# Nanobody mutations against a Bacillota SufBD protein

Target, a SufBD protein from Bacillota (possibly one domain of it): MNEREELLARLTDRDAKAACAYADAVVAESQESDRYSPYLDDLTALLRHKNSLVRNRAISILAANARWDSKNRYDALMDEFLSHVTDEKPITARRCVQALWSISAAKPNLIPRIRSA

Starting binder, a 120-residue nanobody: EVQLAESGGGLVEPGGSLRLSCAASGRVENLFLWGWGRQAPGKQRELVATIIMDEPPVYVDSVKGRFTISRDNAKNTVYLQMNSLKPEDTAVYYCNAYTGTSRDGLDESWGQGTQVTVSS

The predicted pose of the binder on its target:
């Protein structure tokens, strides 16, 4: 199983505790490494997953990897990502807002900073 | 911290329209996200329409095409134009804001709420 397949399998593991712990480890590693940035499209696809916990994990990992986006690929996913501000699960919606704040710090061209007049 | 004051709620027949207003005061220069949520009886509060900085507005699917959010920066006011109202839109509508700075992070604020009732 290659790294892409392992990532997707572990993020969608039926053992939610194990999947959550794995996602947290990926987020932590992403603070110092671009290791997971090649899987942007795969992570974006998880935003449409029926299970809100999978959507939460994807939101967190995408936010953590915005700093490594050297090809400006986050432009293409922004409509999908923003739609989760109104996610049916309130905790997922709140995570999305927090993630957008983190993305705005890393890629201000995607979400312009609020300016004083 | 921002203070949010809603107005414009009321009773309306199905198919009717209402316009909600929310005036913001305080640290308005720190606004990141500004919009509207609602809470129907027995349900969790949900965000329904929001503006994130300069991005196009985001709507929940159930109101898309019927509700329009807009803002007037000179008055520090955001509006929710609600058209083609349905009984399932009955809820307390809350103005919602997130404010943030690089120093303090992100803070969430809600107004007191305004009742919208859609019934024949």
């Amino acid at each position: 199983m290659n790294e892409r397949e392992e990532l997707l399998a572990r993020l969608t593991d039926r053992d939610a505790k194990a999947a959550c712990a794995y996602a947290d480890a990926v987020v932590a590693e992403s603070q110092e490494s671009d290791r997971y940035s090649p899987y942007l499209d795969d992570l974006t696809a998880l935003l449409r997953h029926k299970n809100s916990l999978v959507r939460n994990r994807a939101i967190s990992i995408l936010a953590a990897n915005a700093r490594w986006d050297s090809k400006n690929r986050y432009d293409a996913l922004m409509d999908e990502f923003l739609s989760h501000v109104t996610d049916e699960k309130p905790i997922t919606a709140r995570r999305c807002v927090q993630a957008l704040w983190s993305i705005s710090a890393a890629k201000p061209n995607l979400i312009p900073r609020i300016r004083s007049a | 911290e921002v203070q949010l004051a809603e107005s414009g709620g009321g009773l309306v027949e199905p198919g009717g329209s209402l316009r909600l207003s929310c005036a913001a005061s305080g640290r308005v220069e720190n606004l990141f996200l500004w919009g509207w949520g609602r809470q129907a009886p027995g349900k969790q509060r949900e965000l329904v329409a929001t503006i994130i900085m300069d991005e196009p507005p985001v709507y929940v699917d159930s109101v898309k095409g019927r509700f329009t959010i807009s803002r007037d920066n000179a008055k520090n006011t955001v509006y929710l134009q609600m058209n083609s109202l349905k009984p399932e839109d009955t809820a307390v509508y809350y103005c919602n804001a997130y404010t943030g700075t690089s120093r303090d992070g992100l803070d969430e604020s809600w107004g007191q709420g305004t009742q919208v009732t859609v019934s024949s």

The target site spans helical residues from L82 to S102 and a loop from L110 to S116. Numbering is sequential along each chain, with no antibody scheme. All structures and binding effects are model predictions, and experiments might show otherwise.

Each step mutates the best design so far, called the reference, which is initially the starting nanobody. Mutated positions are always the binder's, and the residues they contact are the target's.

## 1. Position 55

The mutation is E to V at position 55, in CDR2. The starting design has no reliable pose, so E55 has no assignable contacts. Predicted outcome: a gain of affinity.

V55 packs against L82 and I111. These greasy side chains probably suit a small hydrocarbon better than a charged carboxylate. This variant becomes the reference.

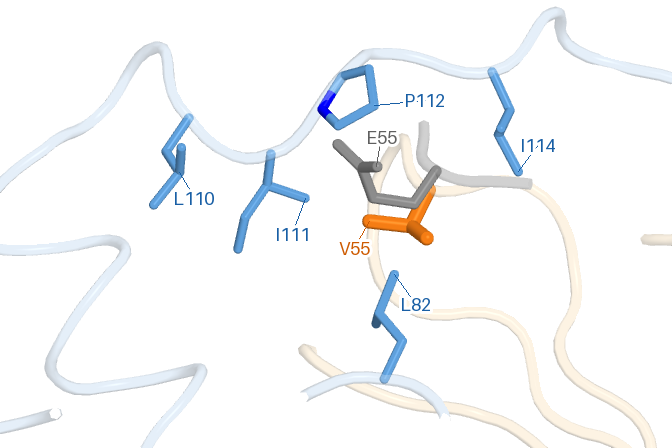
E to V at position 55, with the old side chain gray, the new one orange and target residues, including L82 and I111, blue. Here and below, any dashes link polar atoms that lie close in one sampled model; the text follows the consensus of the predictions, so the two can differ.

## 2. Position 103

R to E at position 103 reverses a charge in CDR3, where the backbone of R103 hydrogen-bonds to W101. Compared with the reference, this binder shows a large predicted loss of affinity.

No dependable pose remains. A backbone bond does not require arginine, so that contact leaves the loss unexplained.

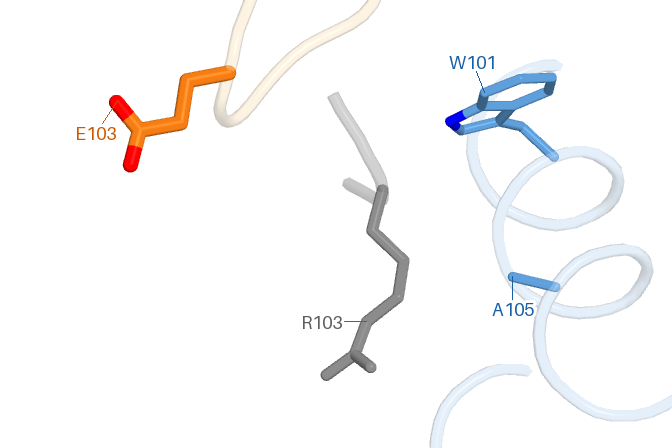
R to E at position 103, overlaid on the reference pose near target W101 and A105.

## 3. Positions 54 and 104

D to G at position 54 accompanies D to T at position 104. In CDR2, D54 rests on P112; in CDR3, the D104 backbone bonds to Q98. With both mutations, the complex is expected to form far less readily.

The model cannot place this variant confidently, and neither mutation can be singled out as the cause.

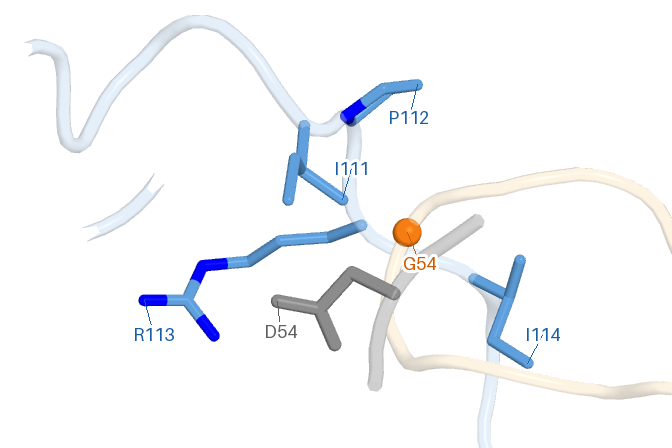
D to G at position 54, overlaid on the reference pose beside target I111 to I114.

## 4. Position 108

E to D at position 108 shortens a CDR3 side chain that grazes R94. The variant is predicted to be a much weaker binder than the reference.

Its pose is uncertain. The charge is unchanged, so reach may matter: aspartate is one methylene shorter and may fall short of the target's arginine.

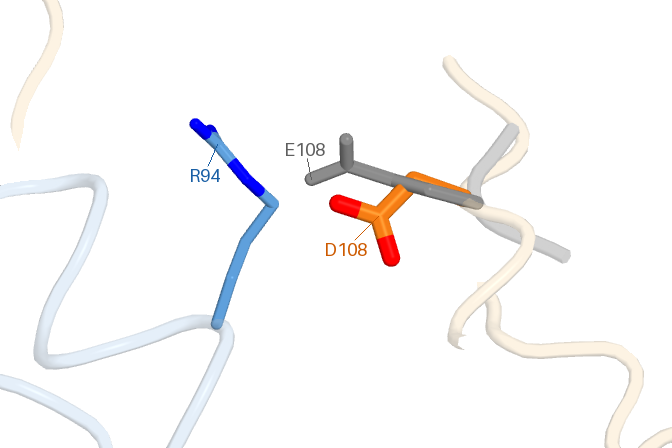
E to D at position 108, overlaid on the reference pose with target R94.

## 5. Positions 103 and 105

R to E at position 103 returns, with G to E at position 105. The R103 backbone bonds to W101, which G105 only brushes. Bottom line: poorer predicted binding.

The drop is smaller than in step 2, but with neither variant reliably placed, contacts cannot explain the difference.

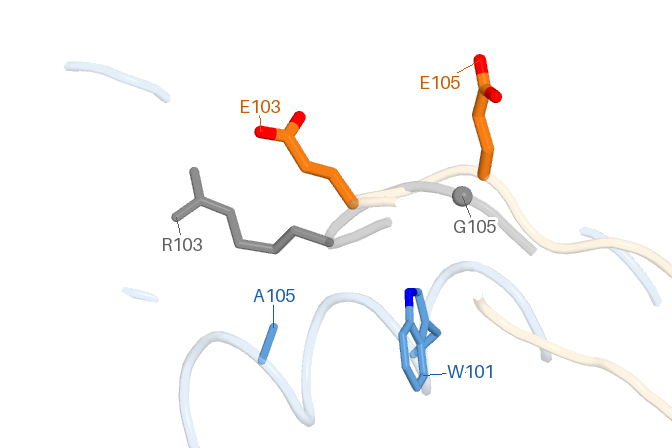
R to E at position 103 and G to E at position 105, overlaid on the reference pose near target W101 and A105.

## 6. Positions 32 and 104

This step pairs F to K at position 32 with D to F at position 104. F32, in CDR1, lies against L100 and W101, while the D104 backbone bonds to Q98. Predicted outcome: a large loss of affinity.

No clear pose emerges. Putting a charge on a hydrophobic patch is plausibly costly, although the second mutation may contribute.

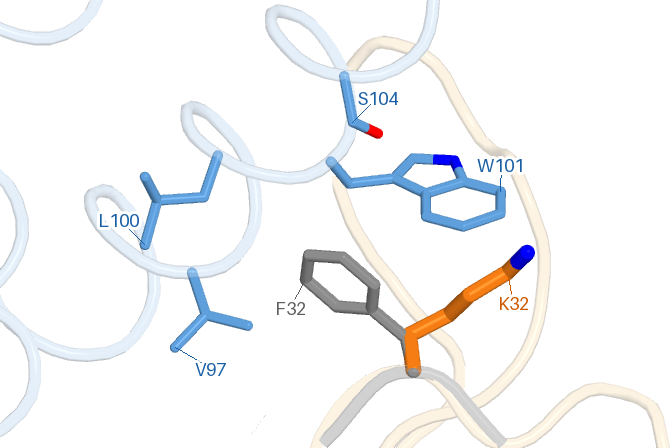
F to K at position 32, overlaid on the reference pose near target V97, L100 and W101.

## 7. Positions 51 and 105

The mutations are I to M at position 51 and G to H at position 105. I51, in CDR2, has no lasting target contact, and G105 skims W101. Against the reference, modelled affinity falls sharply.

The binder has no settled placement. CDR3 may need glycine's flexibility, but the two effects cannot be separated.

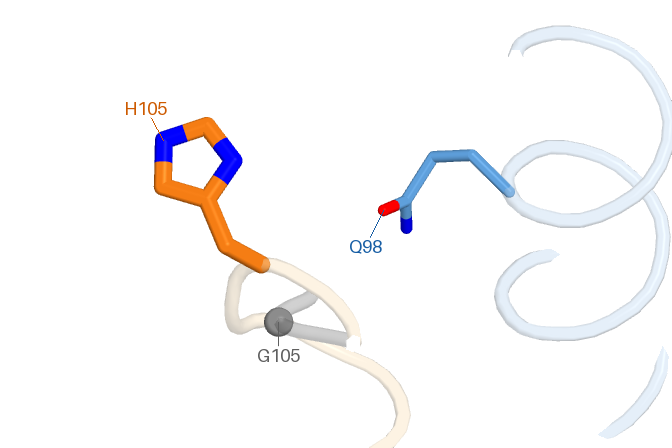
G to H at position 105, overlaid on the reference pose with target Q98.

## 8. Positions 100, 103, 105 and 108

CDR3 takes G to Y at position 100, R to Y at position 103, G to I at position 105 and E to D at position 108. Both glycines graze W101, the R103 backbone bonds to it, and E108 brushes R94. The complex is predicted to form much less readily.

The pose is unresolved. The added bulk could crowd the loop, but D108 alone was already enough for a large loss in step 4.

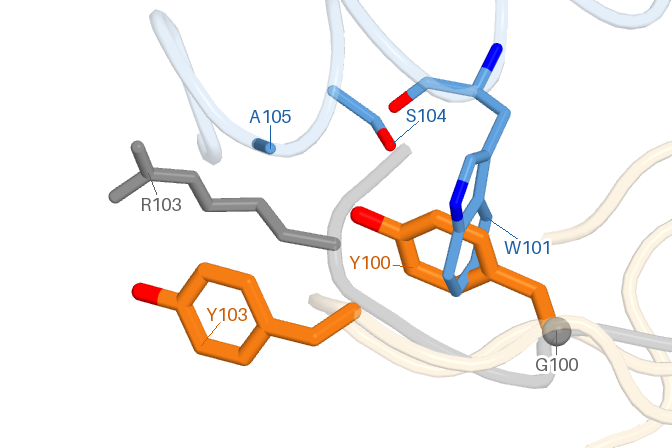
G to Y at position 100 and R to Y at position 103, overlaid on the reference pose near target W101, S104 and A105.

## 9. Positions 58 and 105

V to T at position 58 joins G to H at position 105. V58, in CDR2, packs against L82, and G105 lightly touches W101. This variant is computed to be by far the weaker binder.

It lacks a trustworthy pose. A hydroxyl may sit badly against leucine, though H105, shared with step 7, is also a suspect.

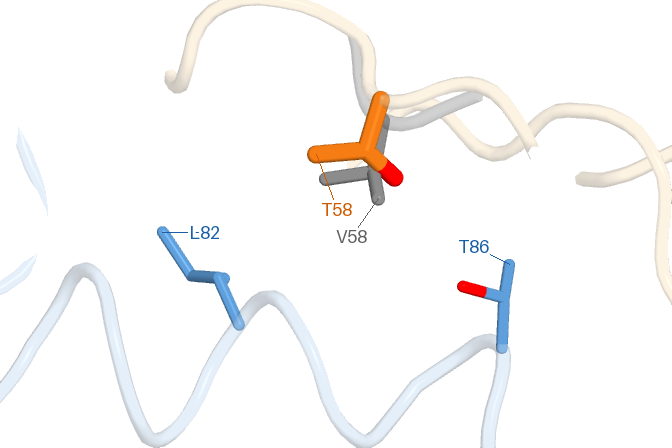
V to T at position 58, overlaid on the reference pose with target L82 and T86.

## 10. Position 101

T to V at position 101 swaps a hydroxyl for a methyl in CDR3. The binder's T101 makes no persistent contact with the target. Bottom line: much poorer predicted binding.

No firm pose is found, and target contacts offer no explanation. The hydroxyl might help shape the loop.

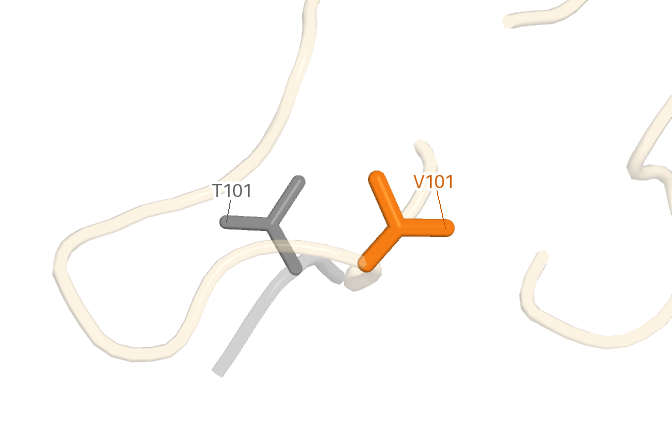
T to V at position 101, overlaid on the reference pose, with no target residue near enough to draw.

## 11. Positions 54 and 100

D to G at position 54 comes with G to P at position 100. D54 rests on P112, and G100 grazes W101. Predicted outcome: a large gain of affinity.

G54 now only skims P112, while P100 packs against W101. Proline may stiffen CDR3 and offer the tryptophan a compact nonpolar face, though neither mutation is tested alone. G54 also appeared in the losing pair of step 3, so its company matters. Both mutations enter the reference.

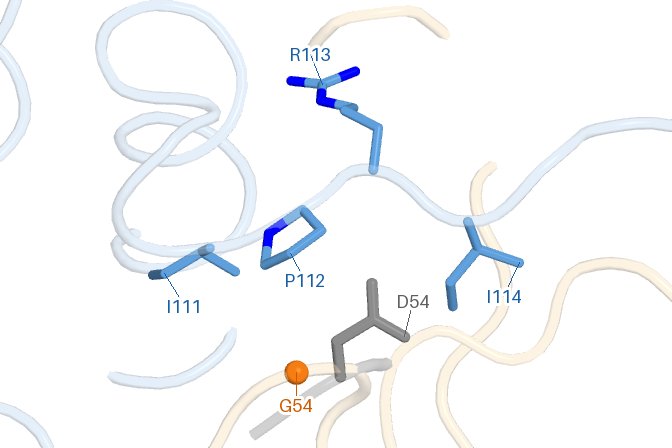
D to G at position 54, beside target I111, P112, R113 and I114.

## 12. Position 52

I to V at position 52 trims a CDR2 side chain that lightly touches L82, V85 and L100. Relative to the new reference, the binder shows a steep predicted loss of affinity.

The pose becomes unreliable. Isoleucine may only just span the gap to this hydrophobic patch, leaving valine too short.

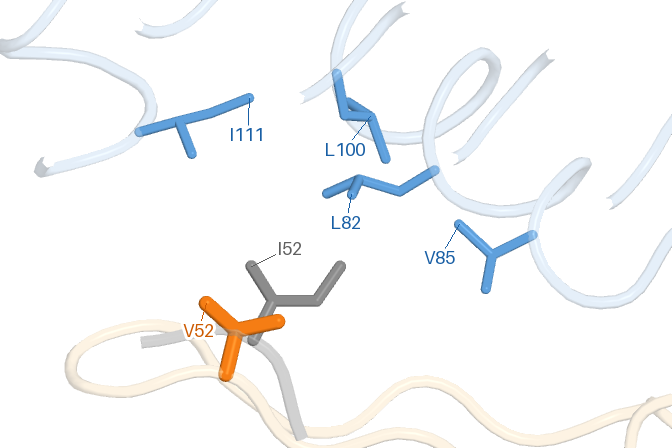
I to V at position 52, overlaid on the reference pose near target L82, V85, L100 and I111.

## 13. Positions 34, 56, 103 and 104

The mutations are W to I at position 34, P to S at position 56, R to E at position 103 and D to T at position 104. W34 (CDR1) and P56 (CDR2) have no regular target contacts. The R103 backbone now bonds to both W101 and R113, and D104 grazes Q98 and W101. The complex is expected to form more readily.

I34 and S56 also lack steady contacts, and T104 brushes W101 and S102. E103 keeps both backbone bonds and adds a salt bridge to R113.

That charge pairing may help, but the gain belongs to the set. E103 and T104 both appeared in losing variants of an earlier reference, whose position 103 had no bond to R113, so context probably matters. All four mutations are carried forward.

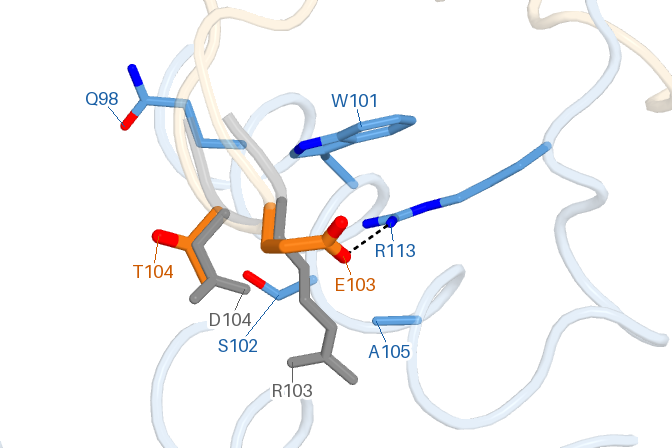
R to E at position 103 and D to T at position 104, near target Q98, W101, S102 and R113.

## 14. Positions 32 and 103

F to L at position 32 is combined with E to Q at position 103. F32 nestles against V97, L100, W101 and I111, while E103 holds its backbone bonds and the R113 salt bridge. The variant is predicted to bind far more weakly than the reference.

It has no convincing pose. Leucine offers less surface and neutral glutamine cannot form a salt bridge; either could be responsible.

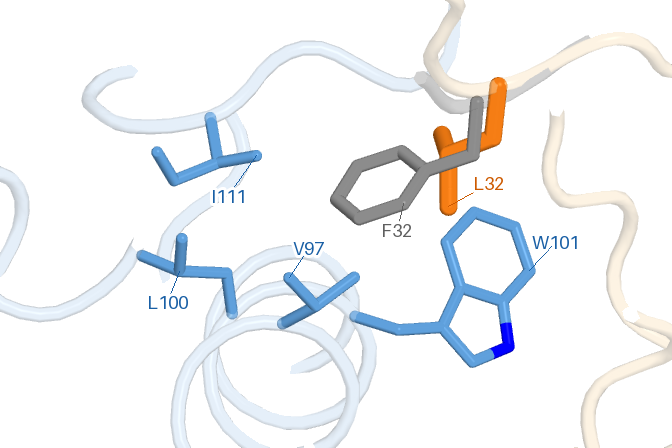
F to L at position 32, overlaid on the reference pose among target V97, L100, W101 and I111.

## 15. Position 32

F to Y at position 32 adds a hydroxyl to the ring that contacts V97, L100, W101 and I111. Bottom line: far poorer binding in the model.

Y32 hydrogen-bonds to the backbone of W101 and still packs against that residue, but loses the other three. The hydroxyl seems to draw the ring out of its hydrophobic seat, costing more than the new bond returns.

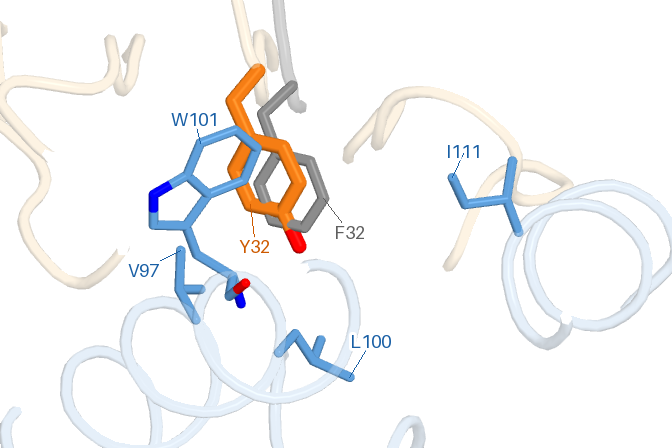
F to Y at position 32, among target V97, L100, W101 and I111.

## 16. Positions 30 and 59

N to R at position 30 accompanies Y to L at position 59. N30, in CDR1, hydrogen-bonds to R115, and Y59, in CDR2, grazes T86. Predicted outcome: a loss of affinity.

R30 holds no stable contact, L59 still brushes T86, and the binder's L47 gains packing on T86. The lost bond and a positive charge near R115 are plausible causes, though position 59 may contribute.

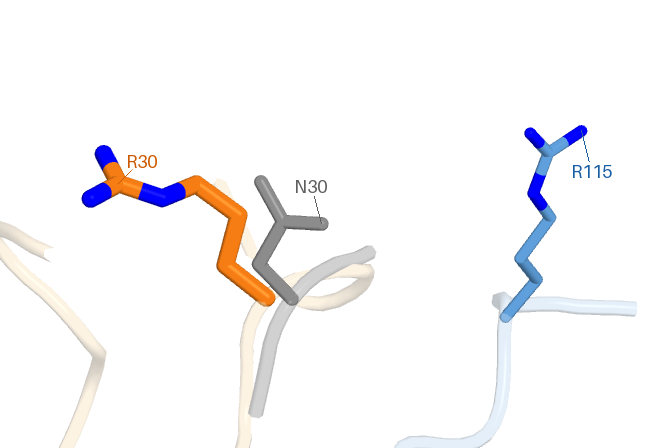
N to R at position 30, with target R115.

## The best design

The step 13 variant is best overall, with a confident modelled interface and far stronger predicted binding than the start. It carries V55 from step 1, G54 and P100 from step 11, and I34, S56, E103 and T104 from step 13.

Final sequence: EVQLAESGGGLVEPGGSLRLSCAASGRVENLFLIGWGRQAPGKQRELVATIIMGVSPVYVDSVKGRFTISRDNAKNTVYLQMNSLKPEDTAVYYCNAYTPTSETGLDESWGQGTQVTVSS

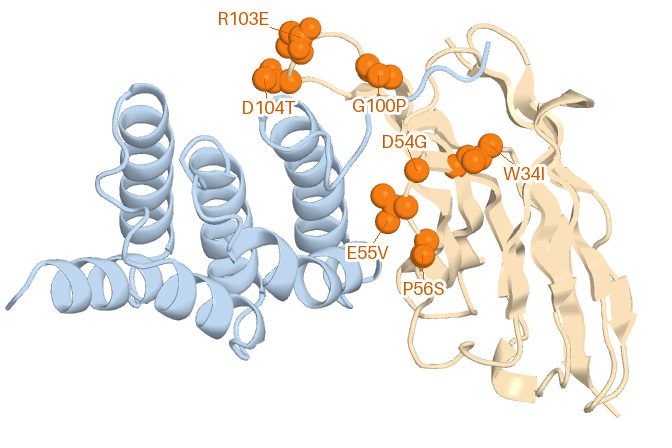
The whole final complex, with the target pale blue, the binder pale orange and side chains that differ from the start as orange spheres.

## What this target wants

The predictions favor close nonpolar packing. The binder's F32 sits against target V97, L100, W101 and I111, supported by L33 and Y98 on V97, P100 on W101, and L106 on V97, Q98 and W101. Aliphatic binder side chains suit the neighboring patch: V55 and V58 on L82, L47 on V85, V60 on T86, and isoleucine at position 52.

The favored polar contacts meet three target arginines: E108 and E103 form salt bridges with R94 and R113, and N30 hydrogen-bonds to R115. The benefit of E103 appears to depend on context. Backbone bonds link binder E29 to target S116, and binder positions 102 and 103 to target W101.

The predictions argue against a charged glutamate at position 55, tyrosine at 32, shorter side chains at 52 or 108, and valine at 101. With less certainty, since these come only in combinations, they also disfavor lysine or leucine at 32, arginine at 30, threonine at 58 and replacing the glycine at 105.